Target: DUF1488 domain-containing protein, from Rhodopseudomonas: MTFTSGKFRGYDGDRSVVLFSMMDDYTEVPCAISSDAMDFLDGAKRTPAAQREQQFMRLRASIEQRAEHKFVHAELEGNPAGVILRSIDFR
Starting antibody Fv, VH and VL, each numbered sequentially from its own first residue: VH: QVQLVQSGGGVVQPRRSLRLSCAASGFTSKRATMHWVRQAPGKGLEWVAVIELVSGDKYYADSVKGRFTVSRDNSKNTLYLQMNSLRAEDTSVYYCARVEVKISRETNVYQLQVTWGQGTLVTVSS VL: QPVLTQPPSASGSPGQRVTISCSGSSSYGGNINVNWYQQLPGTAPKLLIYSNNYRPSGVPDRFSGSKSGTSASLAISGLQSEDEAVYYCAALFNDDSLQYVFGGGTKLTVL

Predicted complex (target, then binder):
């Protein structure tokens, strides 16, 4: 497979998302996941901002699998265009 | 440039079978999806099926589920639609389409590219 | 079954602006990205707009798209006679089952 892990880029508290990337061969695909989606996956409530990186790393496989599926089906959004994951993407 | 050339259409009686072909040239990526989309005479577009080229996973519209099957022959870069138990309401022009996400060299932003075949008429008539 | 609803027809005069609406069913939640296709008589469809408001290379900037909730719009400004076509919205409903859906199409007449 050519769609692989990229980087954790940080938590954006203003938008309540974790920013990360995935790799399409040598090209970075911008991605985001809402904090609500991560709490849903983790069975958590009100995860503190300081714990969002650890939470992302714990959930990384599930997050990246769903992002790949959205990318393959061309579900692009954002600026620049990429993949945004929300709670509904994991139901 | 990806090009899609279709074949296999024609006139068939109800309850019979027909296989459509969609031959691709010029594509080099498996990160695409391939679709079948049909259009009854004088009517709108109706999605029929999709195959993910990476996983081989397939999805069908409810109207064709259990009767139509998507398959492919990688040695010929050809997508097939096997249509069984044909009905009068299956009469349509059938299009194949390739949907691919590509990076634009000029903007460094991902874009969608959709390539369509020329269409193949299937008439189911008793 | 997910449904996308479009008006069956629209019209405008050359140089004017026309909008075509596309409404989705609220019973199917999730992130719905709307694509727009143009179909000229006797031809295969052509992608005009993807992911609500993005234009692929080669589509003039007088075509634009927008979305608010489950409602989407295609706007065509500077209307030209070659814009006479049928316009389809389409979306992927990717919740419990994966279904691609087209709207019923809007026939645009240029007067």
């Amino acid at each position: 497979m050519t769609f692989t892990s990229g980087k954790f880029r940080g938590y954006d508290g203003d938008r309540s998302v974790v920013l990360f990337s995935m790799m399409d061969d040598y090209t970075e695909v911008p991605c985001a996941i809402s904090s609500d989606a991560m709490d849903f996956l983790d069975g958590a409530k009100r995860t503190p901002a300081a714990q969002r990186e650890q939470q992302f790393m714990r959930l990384r496989a599930s997050i990246e699998q769903r992002a790949e599926h959205k990318f393959v089906h061309a579900e692009l959004e954002g600026n620049p265009a990429g993949v945004i994951l929300r709670s509904i993407d994991f139901r | 440039q990806v090009q899609l050339v279709q074949s296999g259409g024609g006139v068939v009686q109800p309850r019979r079978s027909l296989r459509l072909s969609c031959a691709a040239s010029g594509f080099t990526s498996k990160r695409a999806t391939m679709h079948w989309v049909r259009q009854a005479p004088g009517k709108g577009l109706e999605w029929v099926a999709v195959i993910e080229l990476v996983s081989g996973d397939k999805y069908y519209a409810d109207s064709v589920k259990g009767r139509f099957t998507v398959s492919r022959d990688n040695s010929k870069n050809t997508l097939y639609l096997q249509m069984n138990s044909l009905r009068a309401e299956d009469t349509s022009v059938y299009y194949c389409a390739r949907v691919e996400v590509k990076i634009s060299r000029e903007t460094n932003v991902y874009q969608l590219q959709v390539t369509w075949g020329q269409g193949t008429l299937v008439t189911v008539s008793s | 079954q997910p449904v996308l609803t479009q008006p069956p027809s629209a019209s405008g005069s050359p140089g004017q602006r026309v909008t075509i609406s596309c409404s989705g069913s609220s019973s199917y939640g999730g992130n719905i990205n709307v694509n727009w296709y143009q179909q000229l008589p006797g031809t295969a469809p052509k992608l005009l707009i993807y992911s609500n408001n993005y234009r692929p290379s080669g589509v003039p900037d007088r075509f634009s798209g927008s979305k608010s909730g489950t409602s989407a719009s295609l706007a065509i400004s500077g209307l030209q006679s070659e814009d006479e076509a049928v316009y389809y919205c389409a979306a992927l409903f990717n919740d419990d089952s994966l279904q691609y859906v087209f709207g019923g199409g809007t026939k645009l007449t240029v007067l």

Every structure and every binding outcome below was computed with a model; nothing was measured, and whether any of these designs really binds is unknown.

## Mutant 1: VH V101I

The starting design served as the first reference. The substitution was V101I in CDR-H3 of VH. V101 was a small hydrophobic residue packed against the target's F71, A74 and L76.

V101I: predicted to be a much worse binder. The reference was kept.

The model gave no reliable placement for I101, so its contacts could not be compared with those of V101. Isoleucine is only slightly larger than valine and just as nonpolar, so the extra bulk may have been hard to accommodate, though no contact showed this directly.

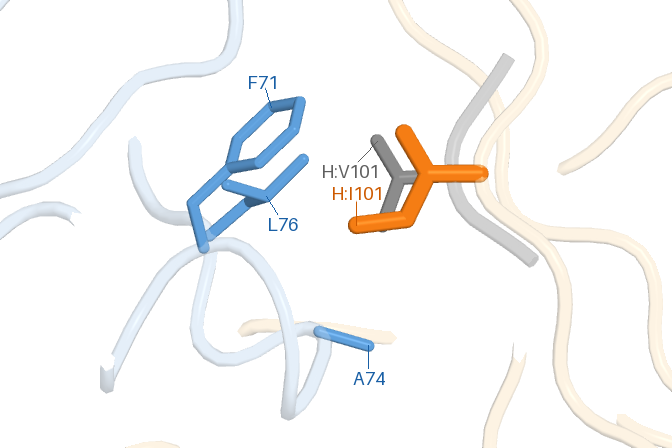
Close-up of VH V101I with the target's F71, A74 and L76; the old side chain is gray, the new one orange and the target's residues blue. These views use one predicted model apiece and draw its polar contacts as dashes; some don't hold up in repeat predictions, and the text doesn't count them.

## Mutant 2: VH Y110E

The substitution was Y110E, also in CDR-H3 of VH. In the reference, Y110 hydrogen-bonded to the target's D24 and packed across D24, T27, V29 and F71, making it one of the most connected residues in the interface.

Once Y110E was made, the predicted interaction with the target was severely undermined. The reference stayed the same.

No dependable pose came back for E110. The likely reason is charge: glutamate would have brought a negative group towards the acidic D24, where a neutral aromatic ring had been.

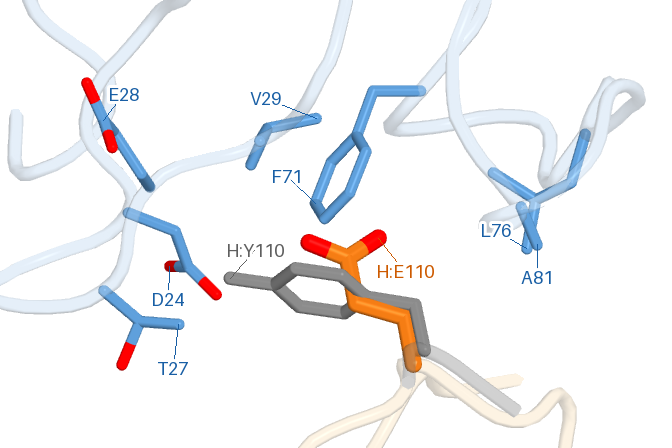
Close-up of VH Y110E, laid onto the reference pose, with the target's D24, T27, E28, V29, F71, L76 and A81.

## Mutant 3: VH R31K

The substitution was R31K in CDR-H1 of VH. R31 formed a salt bridge with the target's D24 and a hydrogen bond to T2.

When R31K was introduced, the complex with the target was predicted to be tighter, by a plain margin. This mutant became the reference.

K31 kept the salt bridge with D24 and added one with D25, while packing on M1, F3 and D24. The hydrogen bond to T2 was gone. Both side chains are positively charged, so the gain probably came from lysine's engaging the two neighboring aspartates together.

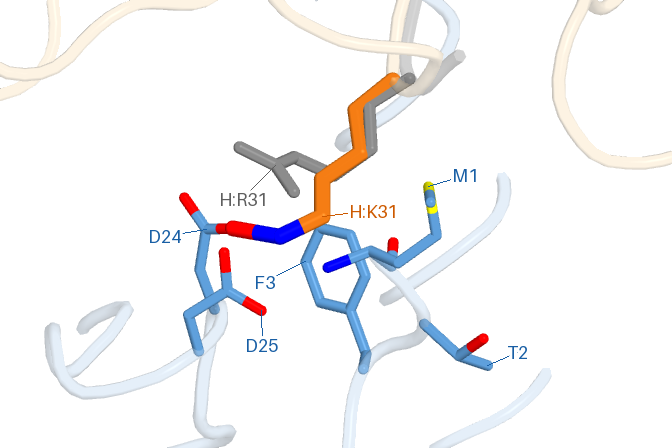
Close-up of VH R31K with the target's M1, T2, F3, D24 and D25.

## Mutant 4: VH E52L and L112Y

Two substitutions were made together in VH: E52L in CDR-H2 and L112Y in CDR-H3. E52 hydrogen-bonded to the target's H69 and H73 and packed on H73. L112 packed on A74.

E52L with L112Y: predicted to be a much worse binder. The reference, carrying K31, was retained.

Neither new side chain could be placed with confidence. Leucine cannot hydrogen-bond to histidine through its side chain, so losing the polar partner of H69 and H73 may have contributed. The two changes were not separated, however, and the share owed to Y112 remained unknown.

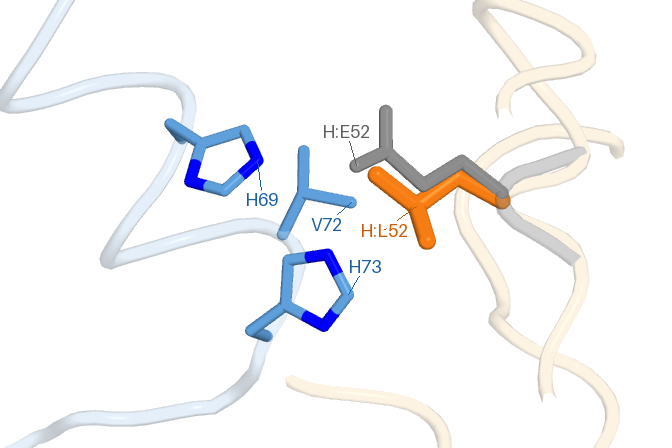
Close-up of VH E52L, laid onto the reference pose, with the target's H69, V72 and H73.

## Mutant 5: VH T33M

The substitution was T33M in CDR-H1 of VH. T33 was a small side chain packed against the target's V72 and H73.

Once T33M was made, the predicted interaction with the target was undermined, plainly but not drastically. The reference was unchanged.

M33 still packed on H73 but no longer on V72. Nearby, K31 lost its packing on D24 and its salt bridge with D25. The longer methionine may have fitted less well than threonine in this spot, at the expense of contacts around it.

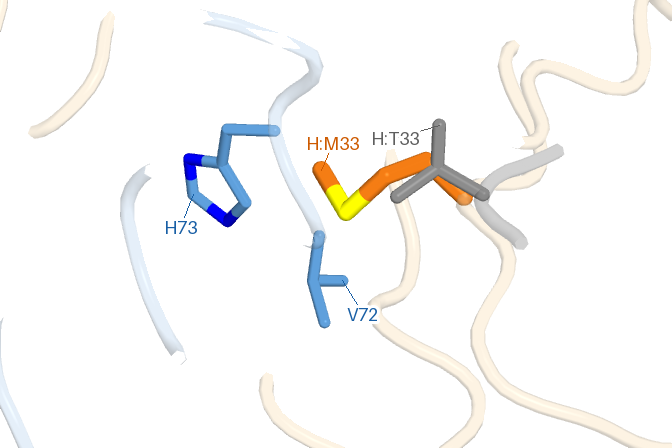
Close-up of VH T33M with the target's V72 and H73.

## Mutant 6: VL N94D

The substitution was N94D in CDR-L3 of VL. N94 was neutral and polar, with a hydrogen bond to the target's E75.

When N94D was introduced, the complex with the target was predicted to be much tighter. This mutant became the reference.

D94 formed a salt bridge with R66 and a hydrogen bond to H69, giving up the one to E75. Elsewhere in VL, N33 hydrogen-bonded to the backbone of L76 and Y100 to H73; VH T33 lost its packing on H73. The most plausible reason for the gain is charge pairing, since aspartate offers R66 a negative partner that asparagine could not.

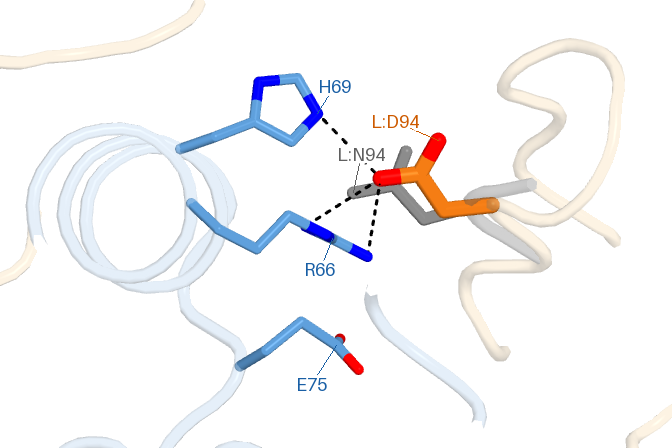
Close-up of VL N94D with the target's R66, H69 and E75.

## Mutant 7: VH V54I

The substitution was V54I in CDR-H2 of VH. V54 packed on the target's T2.

V54I: no change in predicted binding. The reference, with K31 in VH and D94 in VL, was carried on.

I54 made only marginal contact with M1, and the hydrogen bond from VL Y100 to H73 disappeared. Despite those losses the prediction held level. Valine and isoleucine are both nonpolar and similar in size, which may be why the exchange mattered so little.

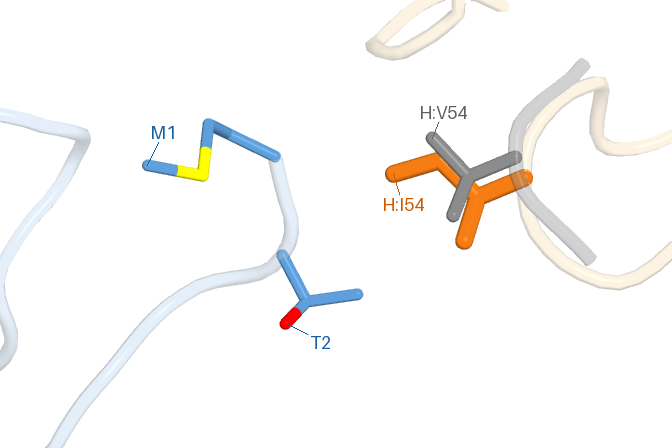
Close-up of VH V54I with the target's M1 and T2.

## Mutant 8: VH E52D and Y110W

Two VH substitutions were combined: E52D in CDR-H2 and Y110W in CDR-H3. In the current reference, E52 hydrogen-bonded to the target's H73 and packed on it. Y110 hydrogen-bonded to D24 and packed on D24, T27, V29 and F71.

Once E52D and Y110W were made, the predicted interaction with the target was strengthened, by a plain margin. Both substitutions were carried forward in the new reference.

D52 kept the hydrogen bond and packing at H73. W110 kept the packing of the old tyrosine and exchanged its bond to D24 for one to the backbone of E28. VH T33 regained H73 and V54 reached V72, while VH V50 and VL L92 lost H73 and VH V109 lost P80. VL D94 also came near the like-charged E75. Tryptophan's larger aromatic surface may have helped, but the pair was never split, so neither change can take the credit.

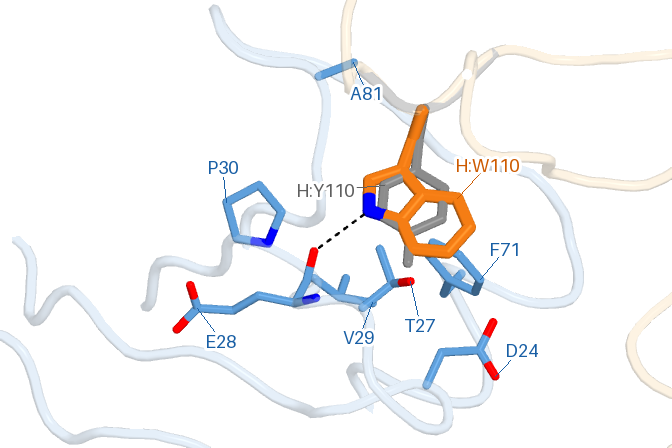
Close-up of VH Y110W with the target's D24, T27, E28, V29, P30, F71 and A81.

## Mutant 9: VL Y28M and N33D

Two substitutions were made in CDR-L1 of VL: Y28M and N33D. Y28 sat at the margin, just within reach of the target's I88. N33 hydrogen-bonded to the backbone of L76.

When Y28M and N33D were introduced, the complex with the target was predicted to be much weaker. The reference was kept.

Neither M28 nor D33 had a trustworthy pose. Position 33 lies close to the target's acidic E75 and E77, so an added negative charge there may have been unfavorable. That remains tentative, because Y28M was present as well.

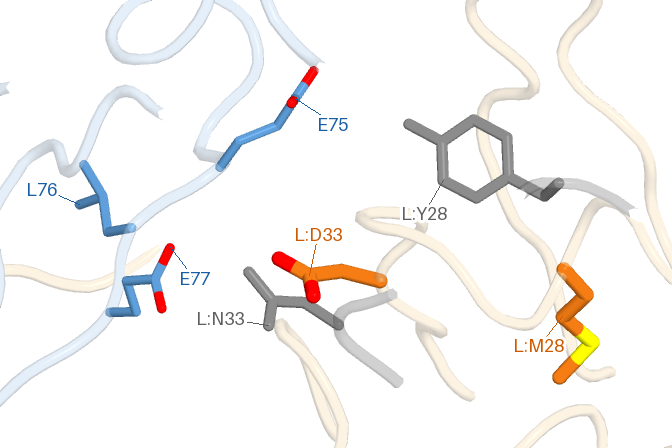
Close-up of VL N33D and Y28M with the target's E75, L76 and E77.

## Mutant 10: VH V54D

The substitution was V54D in CDR-H2 of VH. In the current reference, V54 packed on the target's V72.

V54D: predicted to be a much worse binder. The reference stayed in place.

D54 lay close to E68, which carries the same negative charge, and the packing on V72 was lost. VH K31 also lost F3, and VH V101 lost L76. Repulsion between the two acids is the likely reason.

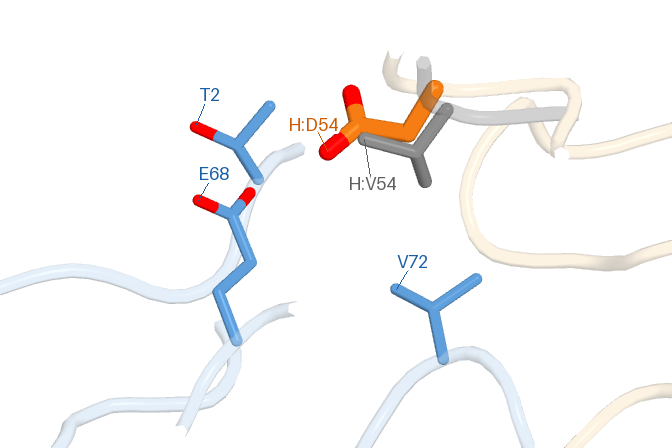
Close-up of VH V54D with the target's T2, E68 and V72.

## Mutant 11: VL Y50R

The substitution was Y50R, at a framework position in VL. Y50 made only slight contact with the target's L76.

Once Y50R was made, the predicted interaction with the target was severely undermined. The reference was not replaced.

R50 had no pose firm enough to interpret. So large a drop was not explained by the contacts, given how little Y50 had touched.

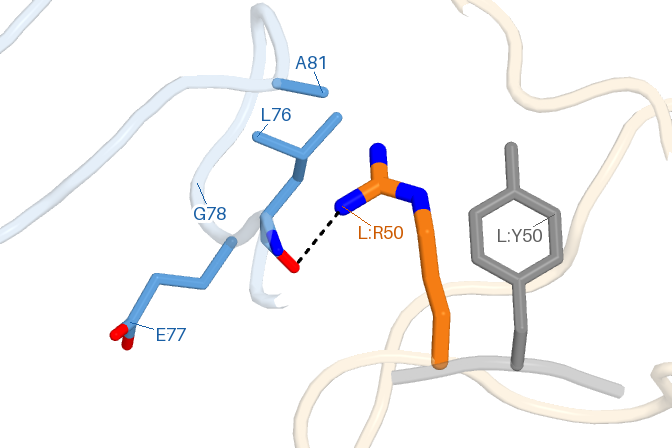
Close-up of VL Y50R with the target's L76, E77, G78 and A81.

## Mutant 12: VH V101I

V101I in VH was tried again, now with K31, D52 and W110 in VH and D94 in VL. V101 still packed on the target's F71, A74 and L76.

When V101I was introduced, the complex with the target was predicted to be weaker, by a plain margin this time. V101 therefore remained in the reference.

I101 was placed with confidence and touched the same three residues. VH K31 even gained a hydrogen bond to the backbone of T2, and VL L98 packed on H73. The listed contacts thus did not explain the drop; a slightly tight fit around the bulkier side chain is possible in both backgrounds.

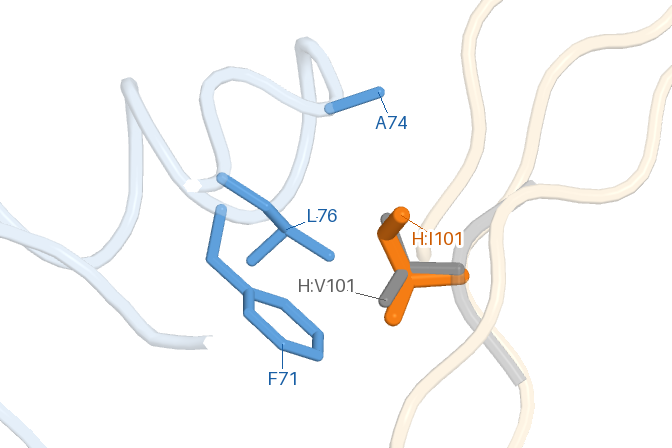
Close-up of VH V101I in the later reference, with the target's F71, A74 and L76.

## Mutant 13: VL N33L

The substitution was N33L in CDR-L1 of VL. N33 used its side chain to hydrogen-bond to the backbone of the target's L76.

N33L: predicted to be a better binder, by a plain margin. This mutant became the reference.

L33 gave up that hydrogen bond and packed on E75 and E77 instead. VH K31 gained a hydrogen bond to the backbone of T2. Leucine probably did well by packing against the carbon-rich parts of the two glutamate side chains without adding charge.

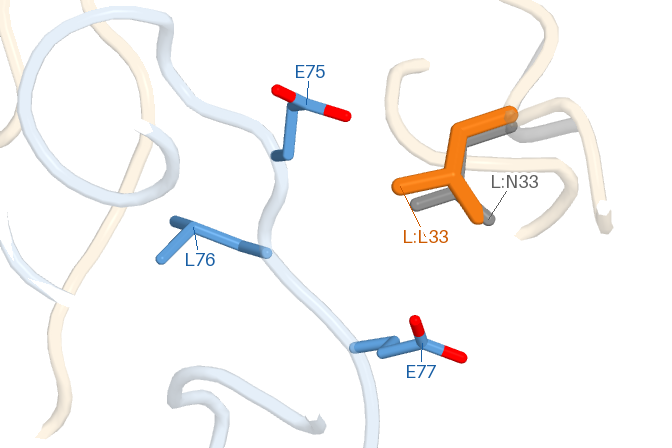
Close-up of VL N33L with the target's E75, L76 and E77.

## Mutant 14: VH K30R and D57E

Two VH substitutions were paired: K30R in CDR-H1 and D57E in CDR-H2. K30 lay at the edge of the interface, near the target's T2. D57 had no lasting contact with the target.

Once K30R and D57E were made, the predicted interaction with the target was preserved as in the reference, which was kept.

R30 was only marginally in touch with M1, and E57 still had no stable contact. Each change kept its charge and sat where little was at stake, which probably accounts for the level result.

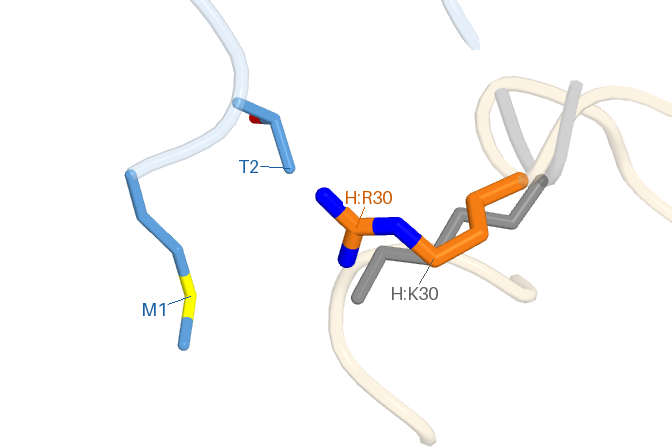
Close-up of VH K30R with the target's M1 and T2.

## Mutant 15: VH L112K

The substitution was L112K in CDR-H3 of VH. L112 packed on the target's A74.

When L112K was introduced, the complex with the target was predicted to be much weaker. The reference was unchanged.

K112 formed a salt bridge with D25, but the whole binding pose shifted. VH K31 lost its hydrogen bond to T2 and its packing on F3, and D52 lost its packing on H73. Replacing a nonpolar side chain with a charged one probably cost more at A74 than the new salt bridge returned.

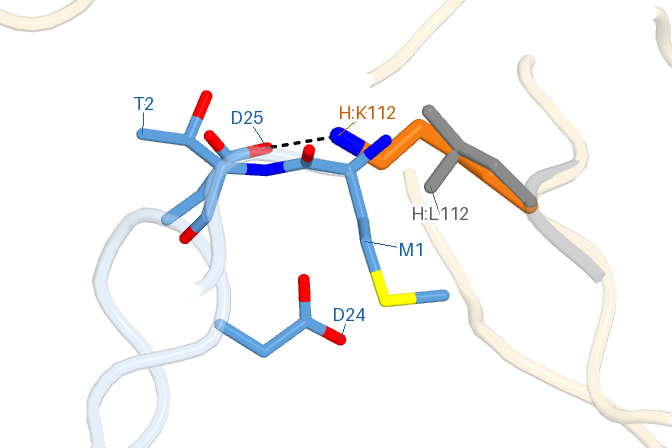
Close-up of VH L112K, with the reference binder laid onto the mutant's pose and the target's M1, T2, D24 and D25.

## Final design

The best design overall was mutant 13, with K31, D52 and W110 in VH and L33 and D94 in VL. It was predicted to bind far better than the starting design, with a confidently modelled interface.

Final design, VH and VL: VH: QVQLVQSGGGVVQPRRSLRLSCAASGFTSKKATMHWVRQAPGKGLEWVAVIDLVSGDKYYADSVKGRFTVSRDNSKNTLYLQMNSLRAEDTSVYYCARVEVKISRETNVWQLQVTWGQGTLVTVSS VL: QPVLTQPPSASGSPGQRVTISCSGSSSYGGNILVNWYQQLPGTAPKLLIYSNNYRPSGVPDRFSGSKSGTSASLAISGLQSEDEAVYYCAALFDDDSLQYVFGGGTKLTVL

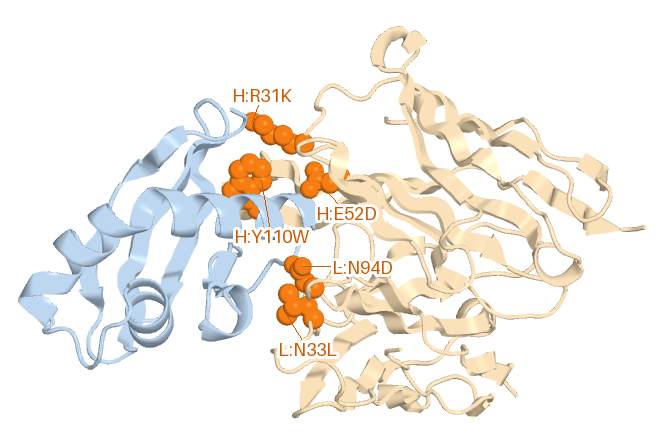
The whole final complex, with the target pale blue, the binder pale orange and the side chains that differ from the start shown as orange spheres.

## What this target wants from a binder

The predictions favored a positive charge at VH 31, facing the target's D24, with lysine ahead of arginine. They favored an acid at VL 94, where aspartate paired with R66 and H69; this was the largest single gain.

Around the target's F71, A74 and L76, the predictions favored compact nonpolar side chains: valine at VH 101, where isoleucine lost twice, and leucine at VH 112, where lysine lost heavily. VH 33 favored threonine over methionine. VH 54 accepted valine or isoleucine equally but not aspartate.

A broad aromatic residue suited VH 110, across D24, T27, V29 and F71. Tryptophan's edge over tyrosine is uncertain because it arrived with E52D. At VH 52 an acid kept its bond to H73 as either glutamate or aspartate; leucine failed there only in company with L112Y. At VL 33, leucine was favored over asparagine, while aspartate failed alongside Y28M. VL 50 was best left as tyrosine, for reasons the contacts did not show.

The main thing to avoid was negative charge facing the target's acids, as at VH 110 beside D24 or VH 54 beside E68. VL D94 tolerated nearby E75, presumably because R66 and H69 were also in reach. Conservative changes at VH 30 and 57 made no predicted difference.